Biochemist: The target is a C_GCAxxG_C_C family protein from Coprobacillaceae: MNIEERVRVAYETHHEGYNCAQAVFAAYLDLLDISKEDAMKTAYGFGGGLGMTREICGTLTGGAMVLGQKFGKEAADVKQKQFVNKKVASLCKEFEESHGSVICGELLGLRETDKKVNRQTCDELIEEVVRLLEKYMVKEEIS

The starting antibody Fv, numbered sequentially along its heavy (HC) and light (LC) chains, is: VH: QVQLVQSGAEVKKPGASVKVSCKAFGYTSDSRYLHWVRQAPGQGLEWVGWISLSVGYPNYAQKFQGRVTMTRDTSISTAYMELSRLRSDDTAVYYCARLIKDDGNQWIWGQGTMVTVSS VL: DIQMTQSPSSVSASVGDRVTIACRASESIYFALNWYQQRPGKAPQLLIYAASKLASGVPSRFSGSGSGTDFTLTINSLQPEDFATYYCQQDLEDPWTFGGGTKLEIK

The two are predicted to dock like this:
């Protein structure tokens, strides 16, 4: 699946009523060993910036779920944990450099902030994370 | 600087279709939505829908679902809105609009395209 | 759909006057409110976004305030070019919805 097809899947998922985290997760299911049902359930509570609290952007938590499903292990493996978390941190940093925040309420213009943040839409943020994830979906370390 | 230039005025009969174009000039740095908004003579503004310029995915207002088709051609930086089965109450100026991120969230509007539907 | 109610529908004022225009949303839209100016025969022009932030190139005599459901556009010391129609608009969710407009006329 090419990146534009992934973005379309994310848009379709979001416009069917799924949240931002679910939309990002859905865009990468073809590369993951998880059912759509399990993925949608897992991401269910991450909408609206983590349970509607307007905190961490649901697109980034969806991205973290994608990377966890792709590279995570069942066993408690310190090296693999650090590897996955470094990818997630890099994703969040790259996102923050582009948008000025990782916080749902600040990005959507739902709360005041002193940060330099332009008003975004959920669909724009979904597309951004779907595109950013592509470089992190490889086994190579970031850096 | 981004500018949006629309196609010229159209006169149509009821039942026909119209296709309005919106061409972007200047540099654009990302995938942004292009919105379509209409205004009947002497009336307020009414949202028709948007299209994602990156992938061509549209979202239509419920009122227009089934009669409107939005497309784009990235090779010529042009978006289109086609409205079918025209009625006299579709007479309006049709605007395209695009949000430019950075520098204060500037909305840029096309000059408008008058569509007149009369028998 | 979020309904936007704008008042007054028209106002007559003189150059140098202060004018206040109100906009009310049918449910909370937080700060997701824009104000537009539209001159006859022209496309709308953005004045205010995020309820209170001036768009690029907009004179400081324009100001916006409010949050939630109640919003205000204020024009201090009206200039001849300010006689136009003003619209509020929410962009929290699709579909975009607009107020009915306020026509500002010279007295």

Structural biologist: All the structures and binding changes here are computed predictions, not measurements.

Biochemist: What does HC Ser54Glu, in CDR-H2, do?

Structural biologist: Predicted binding is far weaker. The serine hydrogen-bonds to target Glu127, and the variant has no reliable bound structure. Glutamate probably replaces that bond with repulsion between two acids.

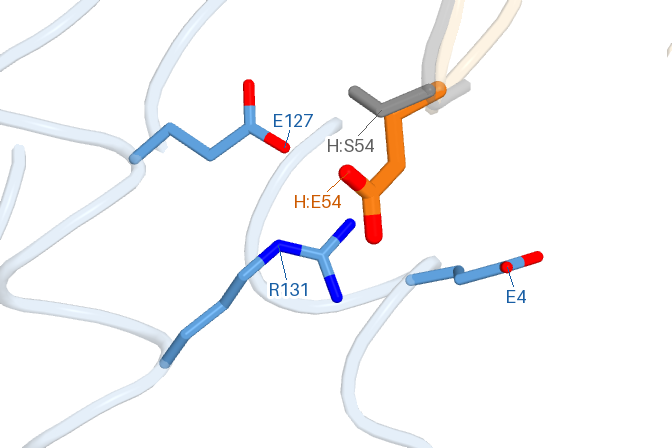
HC Ser54Glu laid onto the parent's pose, with the old side chain gray, the new one orange, and target Glu4, Glu127 and Arg131 blue. Here and below, any dashes link polar atoms that lie close in one sampled model; the description keeps to bonds found in a majority of the models.

Biochemist: And HC Tyr57Arg, in the same loop?

Structural biologist: Predicted affinity decreases sharply. The tyrosine lies against Tyr11, Glu12 and His15 on a target helix. The variant's placement is uncertain, but any attraction to Glu12 apparently cannot make up for losing a broad, flat ring.

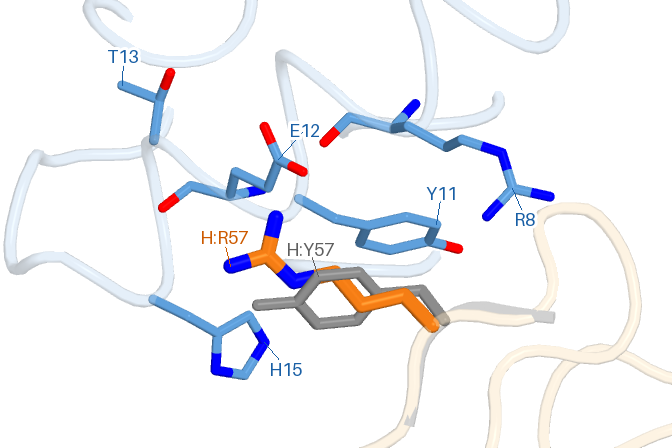
HC Tyr57Arg laid onto the parent's pose, near target Tyr11, Glu12 and His15.

Biochemist: What about HC Tyr33Asp, in CDR-H1?

Structural biologist: Predicted affinity is much lower. This tyrosine rests against target Tyr11, Asp123 and Glu124, hydrogen-bonding to Tyr11 and the Glu124 backbone. No dependable pose emerges with aspartate, which removes the ring and would bring negative charge into an acidic patch.

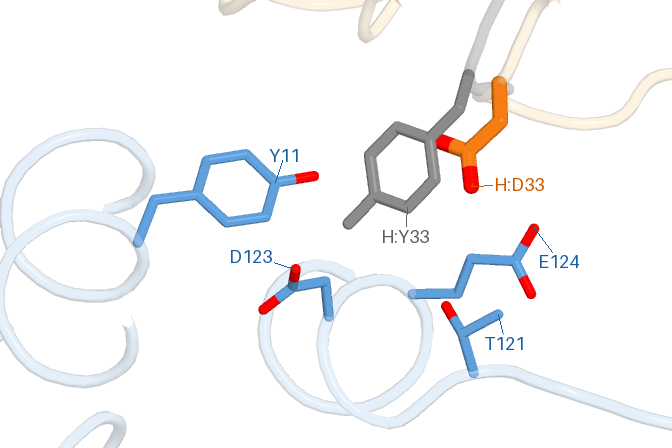
HC Tyr33Asp with target Tyr11, Asp123 and Glu124.

Biochemist: And HC Tyr33Asn?

Structural biologist: Predicted binding is weaker, again without a trustworthy pose. Neutral asparagine costs less than aspartate, suggesting that charge explains part of the earlier loss, while the tyrosine's packing and hydrogen bonds matter in themselves.

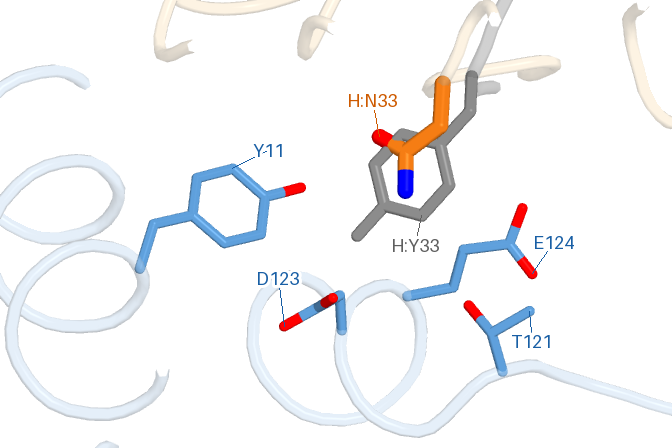
HC Tyr33Asn with target Tyr11, Asp123 and Glu124.

Biochemist: How does LC Ala32Val, in CDR-L1, fare?

Structural biologist: Predicted affinity increases, and this variant becomes the parent sequence. Alanine only grazes target loop residues Gly109 and Arg119, whereas valine sits against Arg119, its extra methyl groups plausibly filling spare room. Elsewhere, HC Tyr33 gains a hydrogen bond to the target's Asp123 backbone, and HC Trp50 meets target Tyr11.

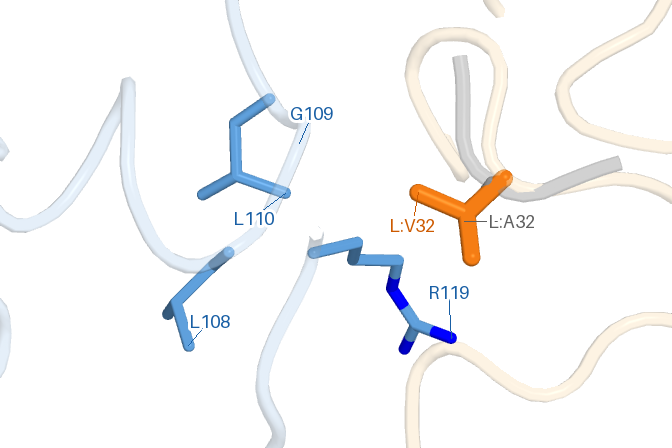
LC Ala32Val with target Gly109 and Arg119.

Biochemist: What happens with HC Ser54Lys?

Structural biologist: Predicted binding is much weaker. Lysine might seem a good partner for target Glu127, yet the variant cannot be placed with confidence. Since both charges do poorly, the site probably needs serine's small size and short hydrogen bond.

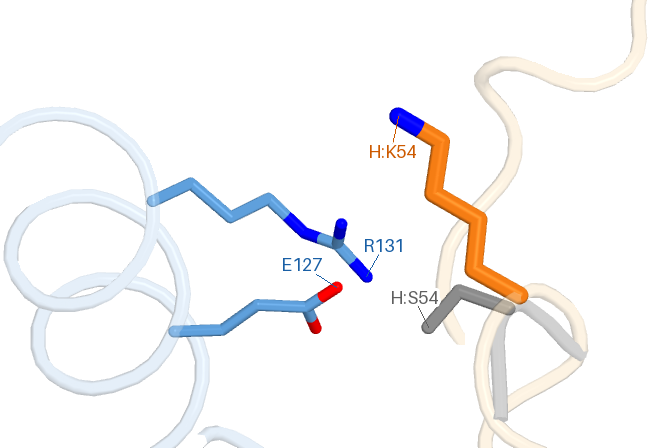
HC Ser54Lys with target Glu127 and Arg131.

Biochemist: And HC Arg32Gly, in CDR-H1?

Structural biologist: There is a large decrease in predicted affinity. The arginine leans on target Glu127 and forms a salt bridge with it, despite the target's Arg131 nearby. Glycine offers neither contact and may loosen the loop, though its bound structure is uncertain.

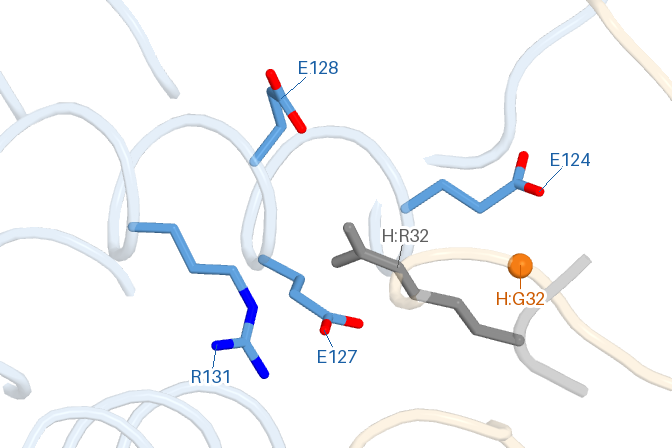
HC Arg32Gly with target Glu124, Glu127, Glu128 and Arg131.

Biochemist: What about LC Tyr30Gly, in CDR-L1?

Structural biologist: Predicted binding is stronger, so the substitution joins the parent sequence. Tyrosine lies against target Leu110, while glycine only brushes Gly109 and Leu110. However, LC Phe31 gains a backbone-to-backbone hydrogen bond with target Gly109, LC Val32 also contacts Gly109, and LC Leu92 takes up packing against Leu110. Less bulk or more backbone freedom may let the loops settle closer.

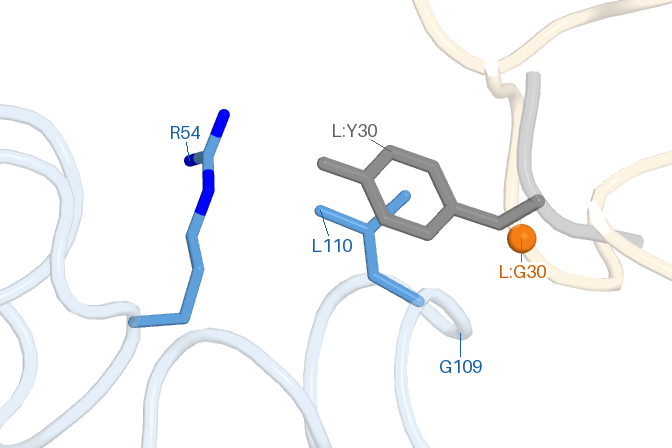
LC Tyr30Gly with target Arg54, Gly109 and Leu110.

Biochemist: What does HC Val55Glu do in CDR-H2?

Structural biologist: Predicted affinity is far lower. Valine nestles against target Glu4, Val7 and Tyr11. The variant lacks a convincing pose, likely because a carboxylate suits neither that nonpolar packing nor the neighboring Glu4.

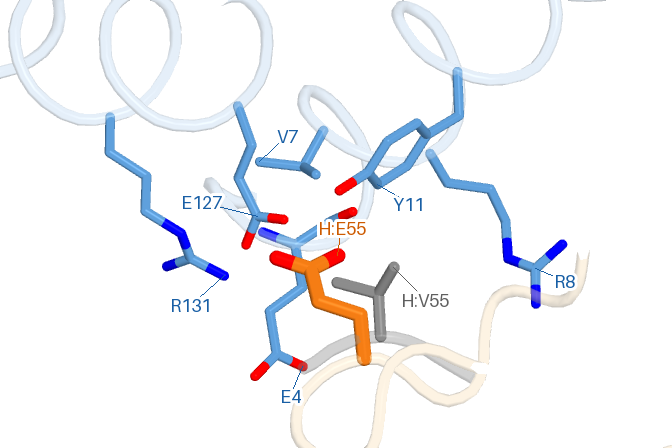
HC Val55Glu laid onto the parent's pose, near target Glu4, Val7, Arg8 and Tyr11.

Biochemist: And HC Leu34Ala, in CDR-H1?

Structural biologist: Predicted affinity is higher, and this is the new parent sequence. Neither residue keeps steady contact with the target. HC Arg32 gains packing against target Glu124, while HC Tyr33 loses its packing and hydrogen bond with target Asp123. The loop may shift, but the contacts don't clearly explain the gain.

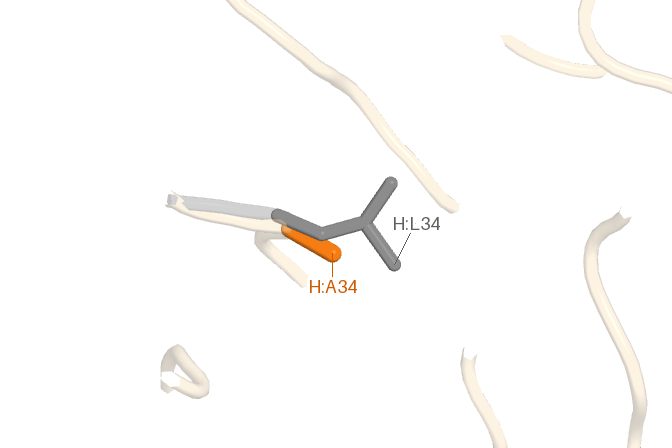
HC Leu34Ala, with no target residue close enough to draw.

Biochemist: How about HC Arg32Lys?

Structural biologist: Predicted affinity is essentially unchanged, so arginine stays. In this parent it contacts target Glu124 and forms its salt bridge with Glu128. Lysine keeps only the Glu124 contact. Given the glycine result, a long, positive side chain seems to matter more than that particular bridge.

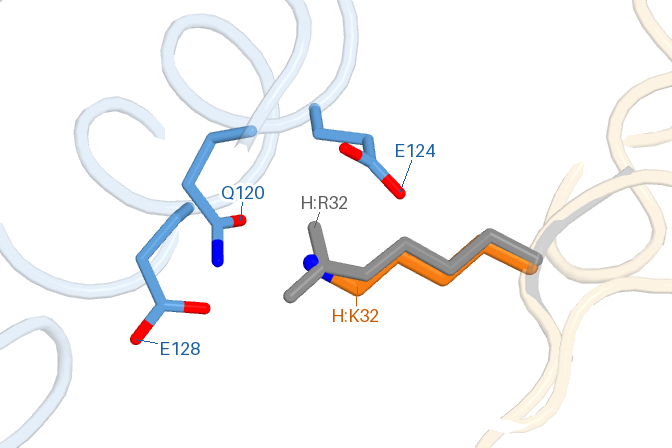
HC Arg32Lys with target Gln120, Glu124 and Glu128.

Biochemist: And LC Phe31Leu, in CDR-L1?

Structural biologist: Predicted binding is about the same, and phenylalanine is retained. Leucine loses contact with target Arg111 but keeps the Glu112 packing and the backbone hydrogen bond to Gly109, so the aromatic ring appears dispensable.

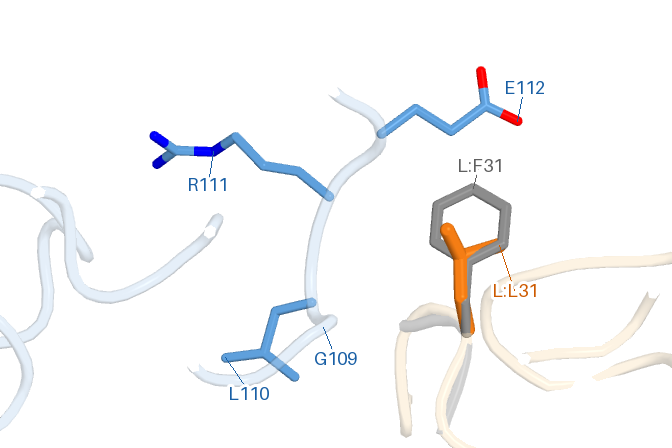
LC Phe31Leu with target Gly109, Arg111 and Glu112.

Biochemist: What comes of HC Trp50Asn, in CDR-H2?

Structural biologist: Predicted affinity decreases greatly. Tryptophan presses against target Tyr11, and small, polar asparagine probably cannot cover the same surface. Its own contacts can't be reliably assigned.

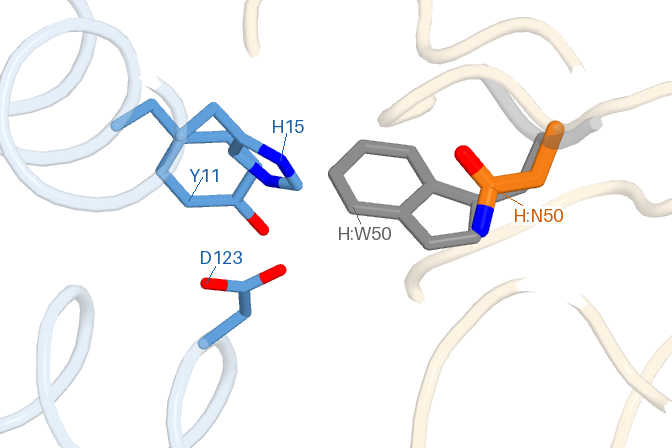
HC Trp50Asn with target Tyr11, His15 and Asp123.

Biochemist: What does HC Val55Glu do in the current parent sequence?

Structural biologist: Predicted binding is again far weaker, with no credible pose. Here valine contacts target Glu4, Val7, Arg8 and Tyr11, and its backbone hydrogen-bonds to Arg8. Even with that arginine nearby, the site appears to prefer a compact hydrophobic residue.

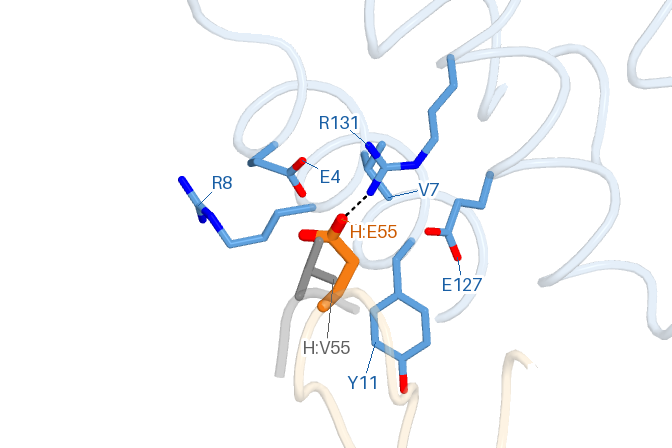
HC Val55Glu with target Glu4, Val7, Arg8 and Tyr11.

Biochemist: And LC Asp94Ile, in CDR-L3?

Structural biologist: Predicted affinity is much lower. Aspartate sits near the like-charged target Asp123, whereas isoleucine contacts target His15, which looks favorable. HC Tyr33 and HC Asn105 also gain hydrogen bonds to the target backbone, and HC Ser52 meets target Tyr11. Against that, HC Arg32 loses its packing with target Glu124, HC Val55 its packing with Arg8, and HC Lys101 its bond to the Arg119 backbone. Those losses may dominate, but the contacts don't account for so large a drop.

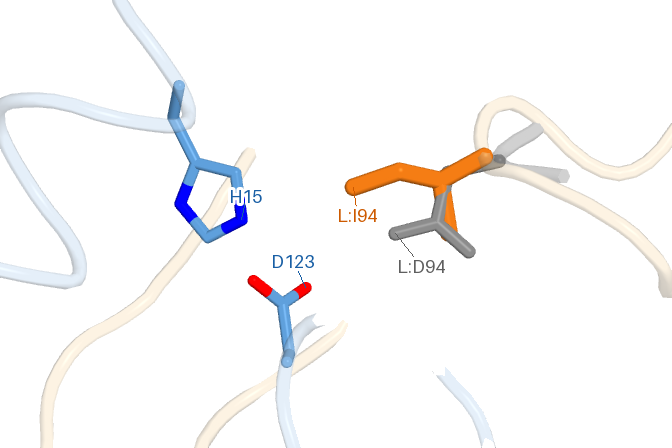
LC Asp94Ile with target His15 and Asp123.

Biochemist: Which design ranks highest overall?

Structural biologist: The one carrying HC Leu34Ala and LC Tyr30Gly/Ala32Val, whose predicted binding is far stronger than the starting design's: VH: QVQLVQSGAEVKKPGASVKVSCKAFGYTSDSRYAHWVRQAPGQGLEWVGWISLSVGYPNYAQKFQGRVTMTRDTSISTAYMELSRLRSDDTAVYYCARLIKDDGNQWIWGQGTMVTVSS VL: DIQMTQSPSSVSASVGDRVTIACRASESIGFVLNWYQQRPGKAPQLLIYAASKLASGVPSRFSGSGSGTDFTLTINSLQPEDFATYYCQQDLEDPWTFGGGTKLEIK

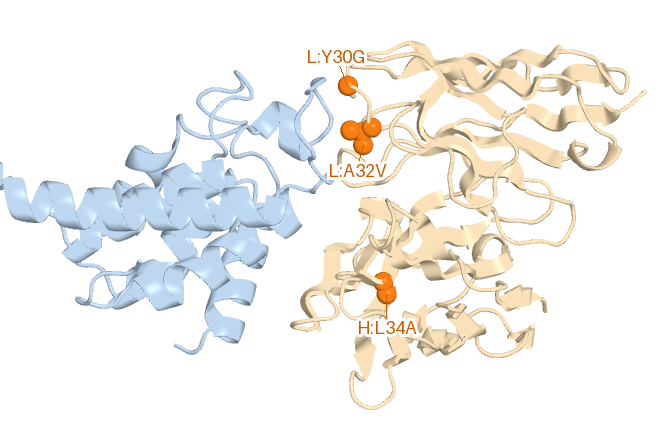
The final complex, with the target pale blue, the binder pale orange and the side chains that differ from the start as orange spheres.

Biochemist: So what does this target want from a binder?

Structural biologist: The predictions favor aromatic residues at HC 33, 50 and 57 around target Tyr11, a compact hydrophobic residue at HC 55, and a small hydrogen-bond donor at HC 54. The target's acidic helix suits arginine or lysine at HC 32. HC Lys101 and LC Asp91 form salt bridges with target Glu124 and Arg119 respectively, though no variant tests them.

Against the target's loops, they favor glycine at LC 30, phenylalanine or leucine at LC 31 and valine at LC 32. Away from direct contact, alanine is preferred to leucine at HC 34. They disfavor replacing the HC aromatics with polar or charged residues, long charged side chains at HC 54, glutamate at HC 55, glycine at HC 32, and trading LC Asp94 for isoleucine, even though that removes an apparent repulsion.